Substitutions in a minibinder against a YaiI/YqxD family protein

The target was a YaiI/YqxD family protein from Eubacteriaceae.

Target sequence: MKIIVDNDTTPRDQRKLCDTLSKECHIPAEGVSGLSSDDEHYKEDRRAQIAEILTLEDIVVTGDFELAQDLLPEALAVVSPEGIVITPANINTLLYERYLREKNPPKALSREAAARRHHDEIDRFTTILLDLIAPLDTTYYE

Starting binder sequence: SLEIIRELLRLQERAKEMVEALRQRLRAAEAEAARTGSPEAKMKASRIRFVYNIWPSELEKFLAESNAIIAEERRKL

All structures and binding outcomes described here were predicted by computer, not measured.

The first mutant carried Ala15Asn, Arg47Leu and Arg49Ile, and was a far poorer predicted binder than the starting design, which remained the reference. Arg47, on the binder's second helix, had lain against target Met1, Leu76 and Pro135 and hydrogen-bonded to the backbone of Ile133. Leucine, with no polar side-chain group, only grazed target Leu136 in an altered binding pose. On the first helix, Asn15 traded alanine's contact with target Pro88 for a hydrogen bond to Asn92, while position 49 stayed free of steady contact.

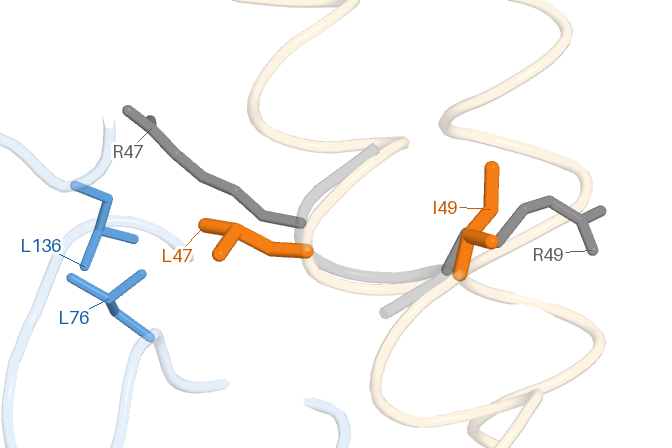
Arg47Leu and Arg49Ile near target Leu76 and Leu136, with the old binder laid onto the new pose; old side chains are gray, new ones orange and target residues blue. These views use one predicted model apiece and draw its polar contacts as dashes; some don't hold up in repeat predictions, and the text doesn't count them.

Ser46Ala with Ser57Ala left predicted binding about the same, and the pair was not retained. Ser46 had rested on target Pro135, which alanine only brushed, and binder position 57 had no steady partner in either form. Neither hydroxyl appeared to matter much.

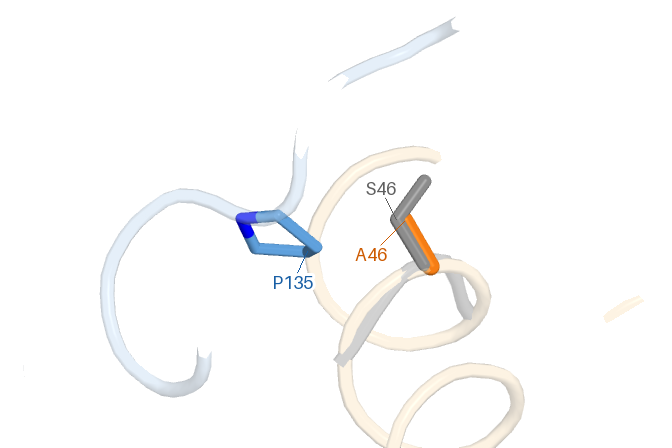
Ser46Ala beside target Pro135.

The combination of Arg47Asn and Glu58Ile was computed to be strongly unfavorable. No reliable pose emerged, so the new contacts could not be read. The mutant had replaced both the well-engaged arginine and a second-helix glutamate lying loosely near target Thr87, Ala89 and Asn90, and the loss could not be assigned to either.

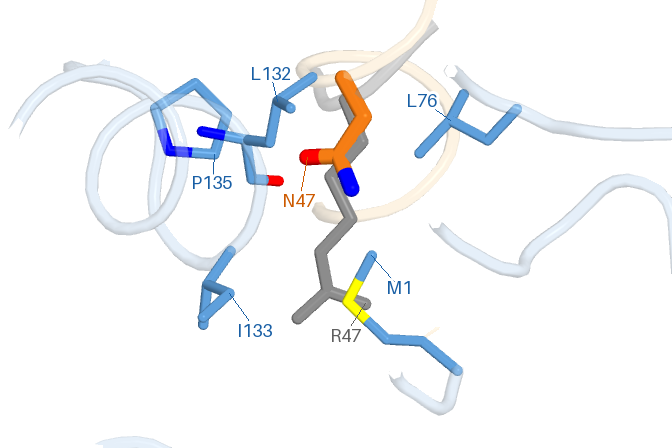
Arg47Asn, laid onto the earlier design's pose, with target Met1, Leu76, Leu132, Ile133 and Pro135.

A mutant bearing Arg25Ala, Met43Ile and Glu58Leu was expected to be a much weaker binder. Its placement on the target was also uncertain. Arg25, on the first helix, had leaned on target Leu56 and hydrogen-bonded to its backbone, which an alanine side chain could not do. Met43 had only skirted target Ile133 and Pro135. As before, a hydrophobic residue had replaced Glu58, perhaps a poor match for the polar Thr87 and Asn90 of the target.

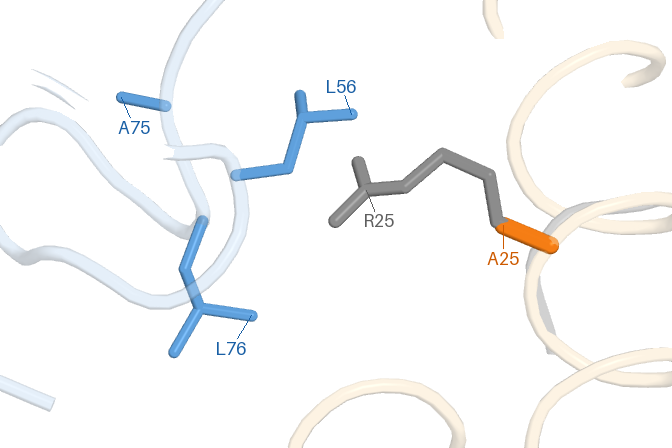
Arg25Ala, laid onto the earlier design's pose, with target Leu56, Ala75 and Leu76.

Together, Leu11Asn, Arg25Asn and Leu59Met were predicted to impair binding. Leu11, on the first helix, had packed against target Asn92, but asparagine scarcely reached it. Asn25 lost the backbone hydrogen bond and kept only a faint contact with target Leu56, while position 59 remained marginal to target Ala89. Insufficient reach at positions 11 and 25 was a plausible cause.

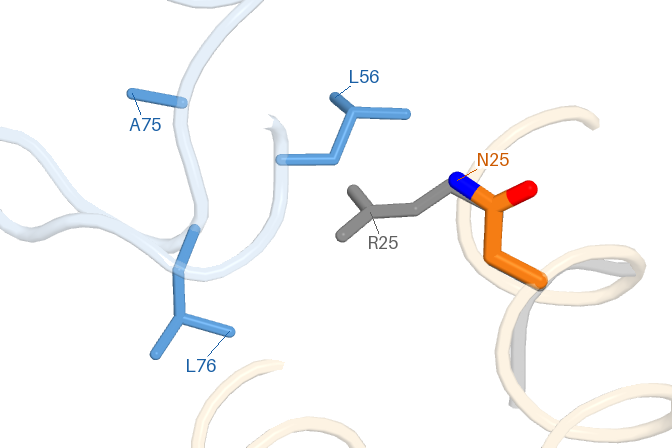
Arg25Asn near target Leu56, Ala75 and Leu76.

Leu11Ala, Arg25Lys and Phe62Tyr gave a poorer predicted binder. Alanine fell almost out of range of target Asn92. Lysine preserved the positive charge at position 25 but left target Leu56 and hydrogen-bonded to the backbone of Pro73 instead. Tyr62 covered target Ala89 as phenylalanine had, so suspicion fell mainly on the other two substitutions.

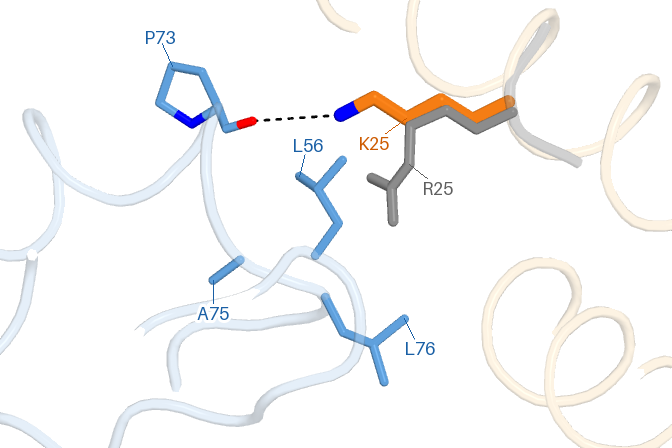
Arg25Lys with target Leu56, Pro73, Ala75 and Leu76.

Met18Glu, Lys44Gln and Phe50Leu were jointly computed to be highly unfavorable. Met18, on the first helix, had spanned target Leu72, Pro73 and Pro88, whereas glutamate retained only Pro88. Gln44 still touched target Glu57 but lacked the charge for lysine's salt bridge. On the second helix, Leu50 kept the ring's contacts with target Asp131 and Leu132 but missed Ile128. The pose shifted, and new contacts from binder Arg14, Arg25 and Arg49 evidently did not compensate.

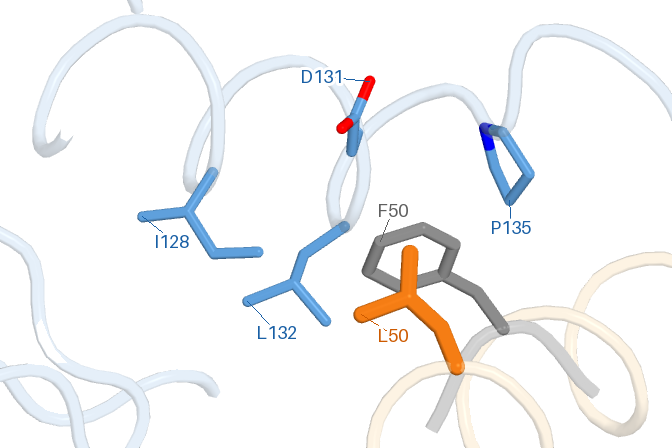
Phe50Leu with target Ile128, Asp131, Leu132 and Pro135.

Pairing Arg14Asp with Phe50Asn was predicted to impair binding severely. Asp14 lost arginine's slight contact with target Pro73. Asn50 hydrogen-bonded to the backbone of target Asp131, Leu132 and Ala134 and still touched Leu132, but no longer met Ile128. Binder Ser46 and Arg49 picked up target Leu136, while Arg47 left Pro135. The added hydrogen bonds seemed a poor exchange for a large ring on a mostly hydrophobic patch.

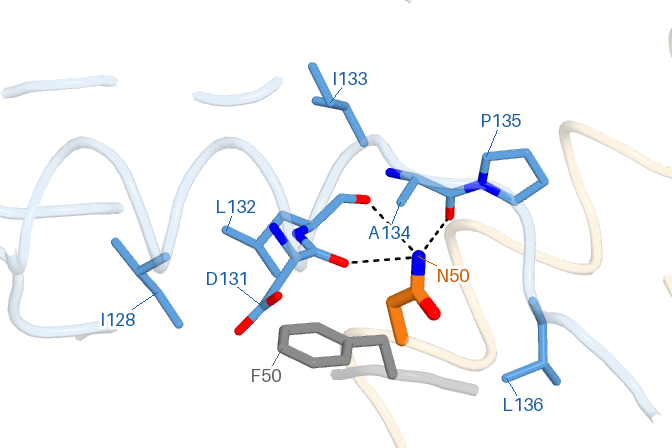
Phe50Asn with target Ile128 and the stretch from Asp131 to Leu136.

With Ser46Tyr, Arg47Tyr and Glu58His, the design was expected to be a weaker binder. It adopted a different pose, in which Tyr46 had no steady partner and Tyr47 kept just a trace of contact with target Leu76, although His58 settled against target Ala89. The rings may have fitted poorly where serine and arginine had met target Pro135.

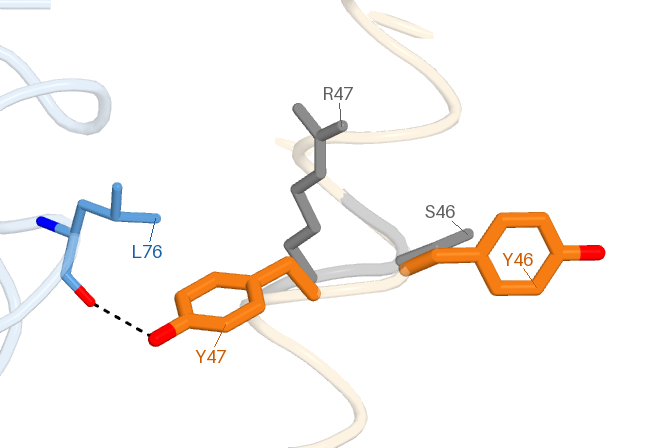
Arg47Tyr and Ser46Tyr near target Leu76, with the old binder laid onto the new pose.

The double substitution Phe50Leu and Glu58Asp was computed to be unfavorable. Leucine again held target Asp131 and Leu132 without reaching Ile128. Aspartate engaged the target more closely than glutamate had, hydrogen-bonding to Thr87 and Asn90. The smaller side chain at position 50 was therefore the likelier liability, though it was not tested alone.

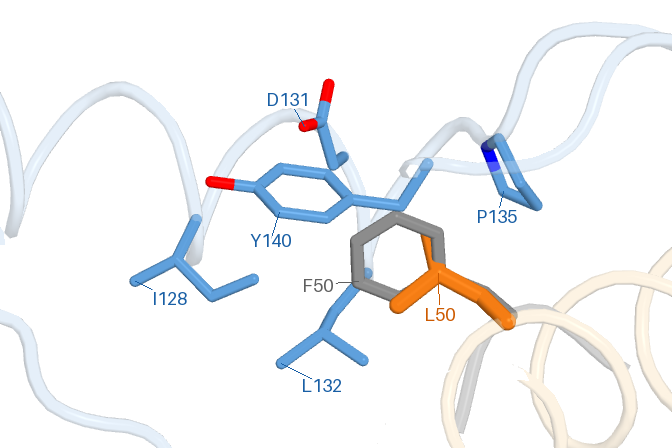
Phe50Leu with target Ile128, Asp131, Leu132, Pro135 and Tyr140.

Arg14Met, Ile54Met and Phe62Ile produced a much poorer predicted binder. The contacts did little to explain this. Position 54, on the second helix, still met target Val85, position 62 still met Ala89, and position 14 merely moved its glancing contact from target Pro73 to Pro88.

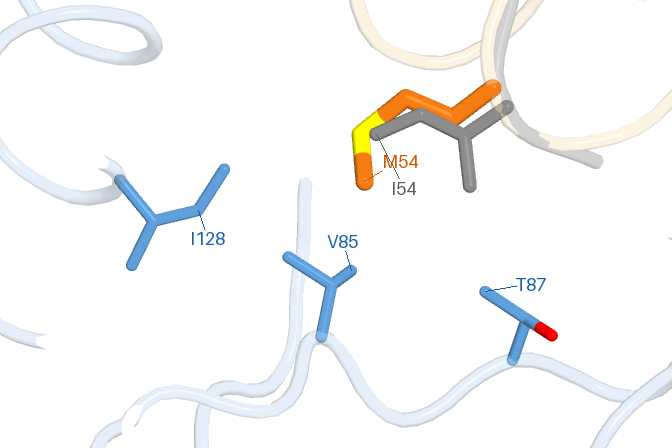
Ile54Met with target Val85, Thr87 and Ile128.

Leu11Gln with Ser57Ala was predicted to improve binding, and this mutant became the reference. Glutamine lay against target Asn92 as leucine had, and Ala57 had no steady contact. Since Ser57Ala had already appeared in a neutral pair, Gln11 was the more probable contributor. Its amide may have suited the polar asparagine while keeping the reach that alanine and asparagine had lacked at this position.

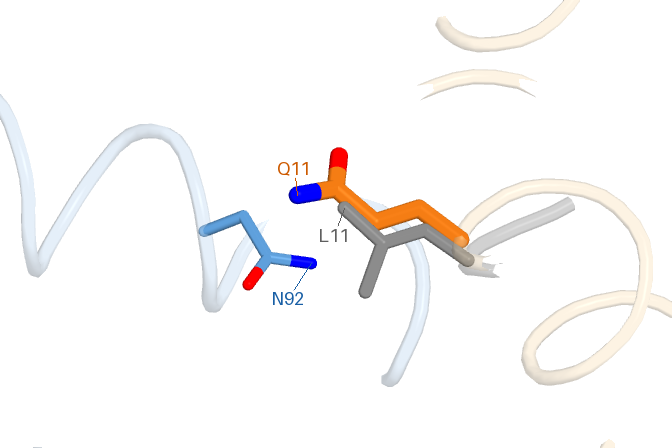
Leu11Gln beside target Asn92.

Adding Lys44Arg, Ile54Met and Glu58Leu to the new reference was computed to be very unfavorable. Arginine kept the salt bridge to target Glu57, Met54 stayed on Val85, and binder Gln11 even gained a hydrogen bond to Asn92. However, Glu58 had rested against target Thr87 in this reference, and leucine only skimmed Thr87 and Ala89. Both Met54 and Leu58 had featured in earlier heavy losses, so either could have been responsible.

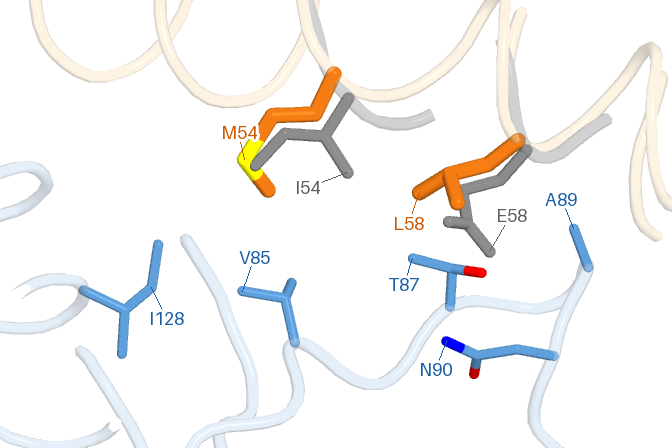
Glu58Leu and Ile54Met with target Val85, Thr87, Ala89, Asn90 and Ile128.

The mutant with Met18Gln, Arg47Asn and Pro56Glu was expected to be a stronger binder, and all three substitutions passed into the reference. Asn47 kept arginine's contacts with target Met1, Leu76 and Pro135, and hydrogen-bonded to the backbone of Leu132 as well as Ile133. Gln18 retained only target Pro88, but binder Trp55 now reached Leu72. Position 56 had no steady target contact, although removing proline may have regularized the second helix. No substitution could be credited alone, but the result suggested that the earlier loss with Arg47Asn had owed more to Glu58Ile or to the surrounding sequence.

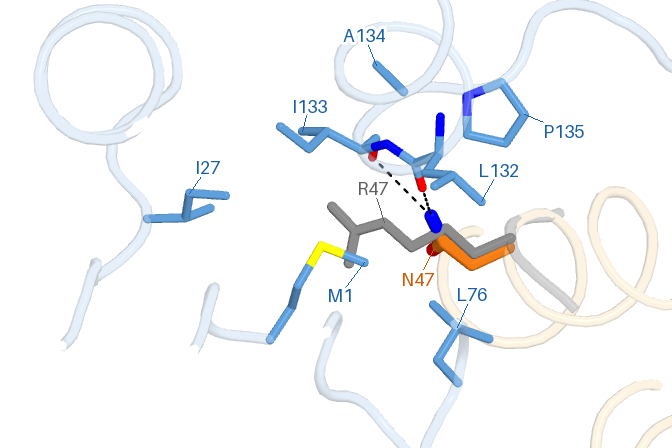
Arg47Asn with target Met1, Ile27, Leu76 and Leu132 through Pro135.

Trp55Asn and Glu58Tyr were predicted to impair binding greatly. The broad indole of Trp55 had covered target Leu72, Thr87 and Pro88, whereas asparagine touched only Thr87. Tyr58 lay against target Thr87 and Asn90, and binder Ala15 gained Ala89, but Asn47 lost Leu76. Uncovering the nonpolar surface beneath the tryptophan probably contributed to the decline.

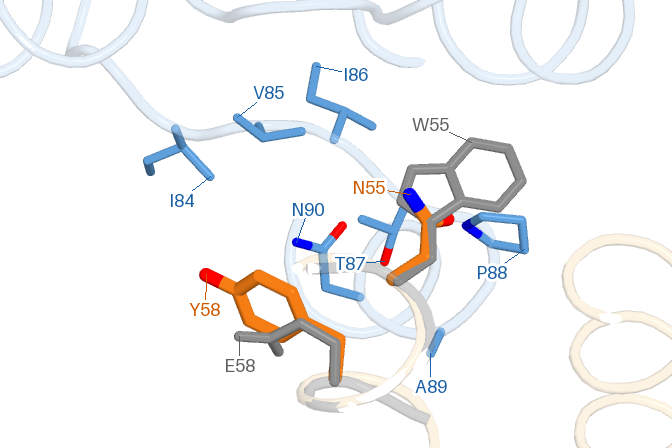
Glu58Tyr and Trp55Asn along target Ile84 through Asn90.

Arg14Lys with Leu59Phe was computed to be roughly neutral, and the reference stood. Before and after, position 14 made only fleeting contact with target Gln69, as did position 59 with Ala89. Both seemed peripheral enough to accept substitutions that preserved their charge or hydrophobicity.

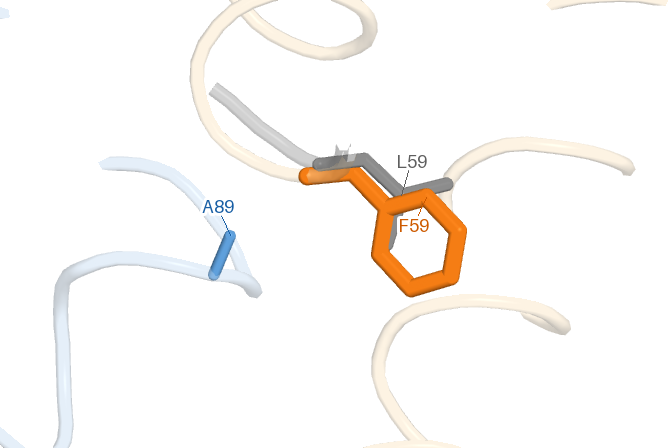
Leu59Phe near target Ala89.

Asn47Met, Ile48Val and Asn53Leu made for a poorer predicted binder. Methionine preserved the contacts with target Met1, Leu76 and Pro135 but gave up the backbone hydrogen bonds. Val48 remained at the fringe of target Leu76, and Leu53 lost weak contacts with Thr138 and Tyr141. Target Pro135 gained binder Met43 and lost Phe50. The result was consistent with position 47 needing a hydrogen-bond donor as well as packing.

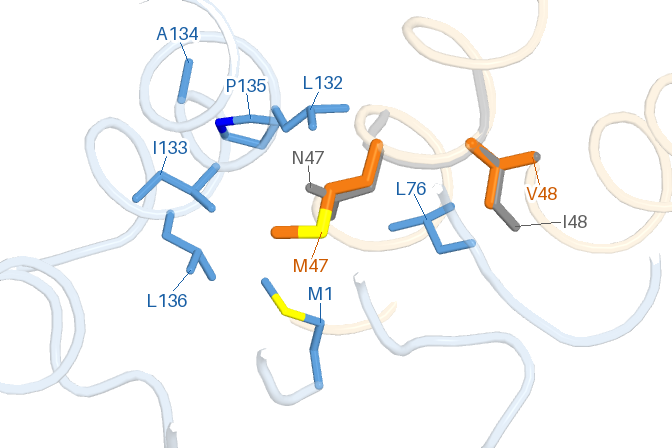
Asn47Met and Ile48Val with target Met1, Leu76 and Leu132 through Leu136.

Arg49Asn with Ile54Leu made little difference to predicted binding and was not kept. Leucine took over isoleucine's contact with target Val85. Arg49 had merely grazed target Thr138, whereas asparagine hydrogen-bonded to Asp137 and Tyr140. Binder Glu30, Ala45 and Ser46 also met Tyr140, while Asn47 lost Pro135. Engaging the target's C-terminal tail thus brought no net gain, perhaps because ordering it carried a cost.

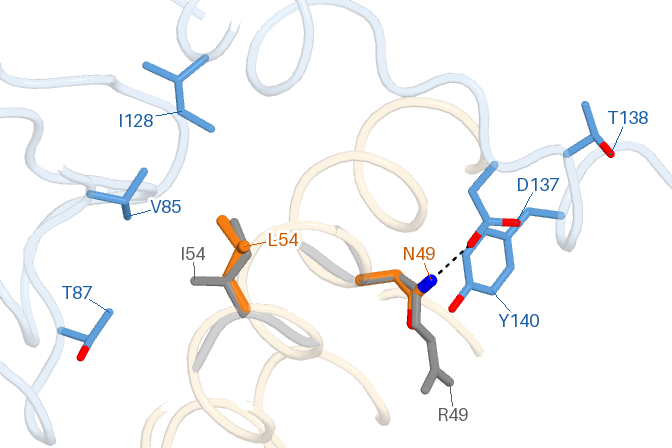
Ile54Leu and Arg49Asn with target Val85, Thr87, Ile128, Asp137, Thr138 and Tyr140.

The best design overall was the last reference, carrying Leu11Gln, Met18Gln, Arg47Asn, Pro56Glu and Ser57Ala. It was a far better predicted binder than the starting design, and its interface was modelled with confidence.

Final binder sequence: SLEIIRELLRQQERAKEQVEALRQRLRAAEAEAARTGSPEAKMKASNIRFVYNIWEAELEKFLAESNAIIAEERRKL

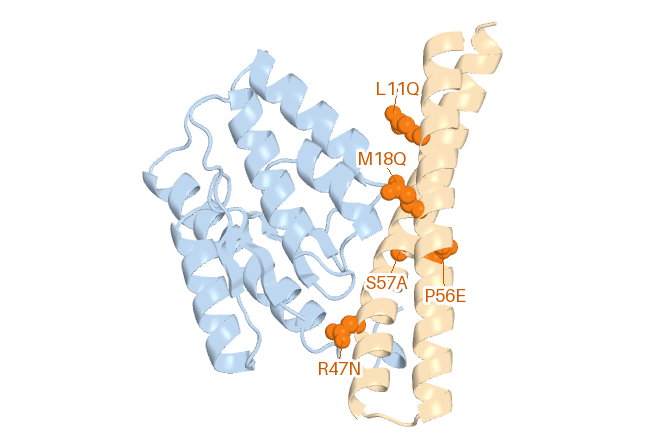
The final complex, with the target pale blue, the binder pale orange and side chains that differ from the start shown as orange spheres.

Although every mutant combined substitutions, the predictions favored a recognizable pattern. The binder's second helix supplied a hydrophobic core: Phe50 against target Ile128, Asp131, Leu132 and Pro135, Val51 on Leu76, isoleucine or leucine at position 54 on Val85, Trp55 across Leu72, Thr87 and Pro88, and Phe62 on Ala89. Beside this core, position 47 did best as asparagine, which fitted among target Met1, Leu76 and Pro135 while hydrogen-bonding to the backbone of Leu132 and Ile133. A positive charge at position 44 paired with target Glu57, and Glu58 lay against Thr87. On the first helix, the favored arrangement placed Gln11 by target Asn92, Ala15 and Gln18 by Pro88, and the long Arg25 by Leu56.

The predictions disfavored mutants that shrank the aromatic residues at positions 50 and 55, shortened the side chains at 11 and 25, put leucine, methionine or tyrosine at 47, put methionine at 54, or replaced Glu58, particularly with an aliphatic residue. Extra hydrogen bonds did not rescue designs that had given up core packing, and added contacts with the target's tail offered no predicted advantage.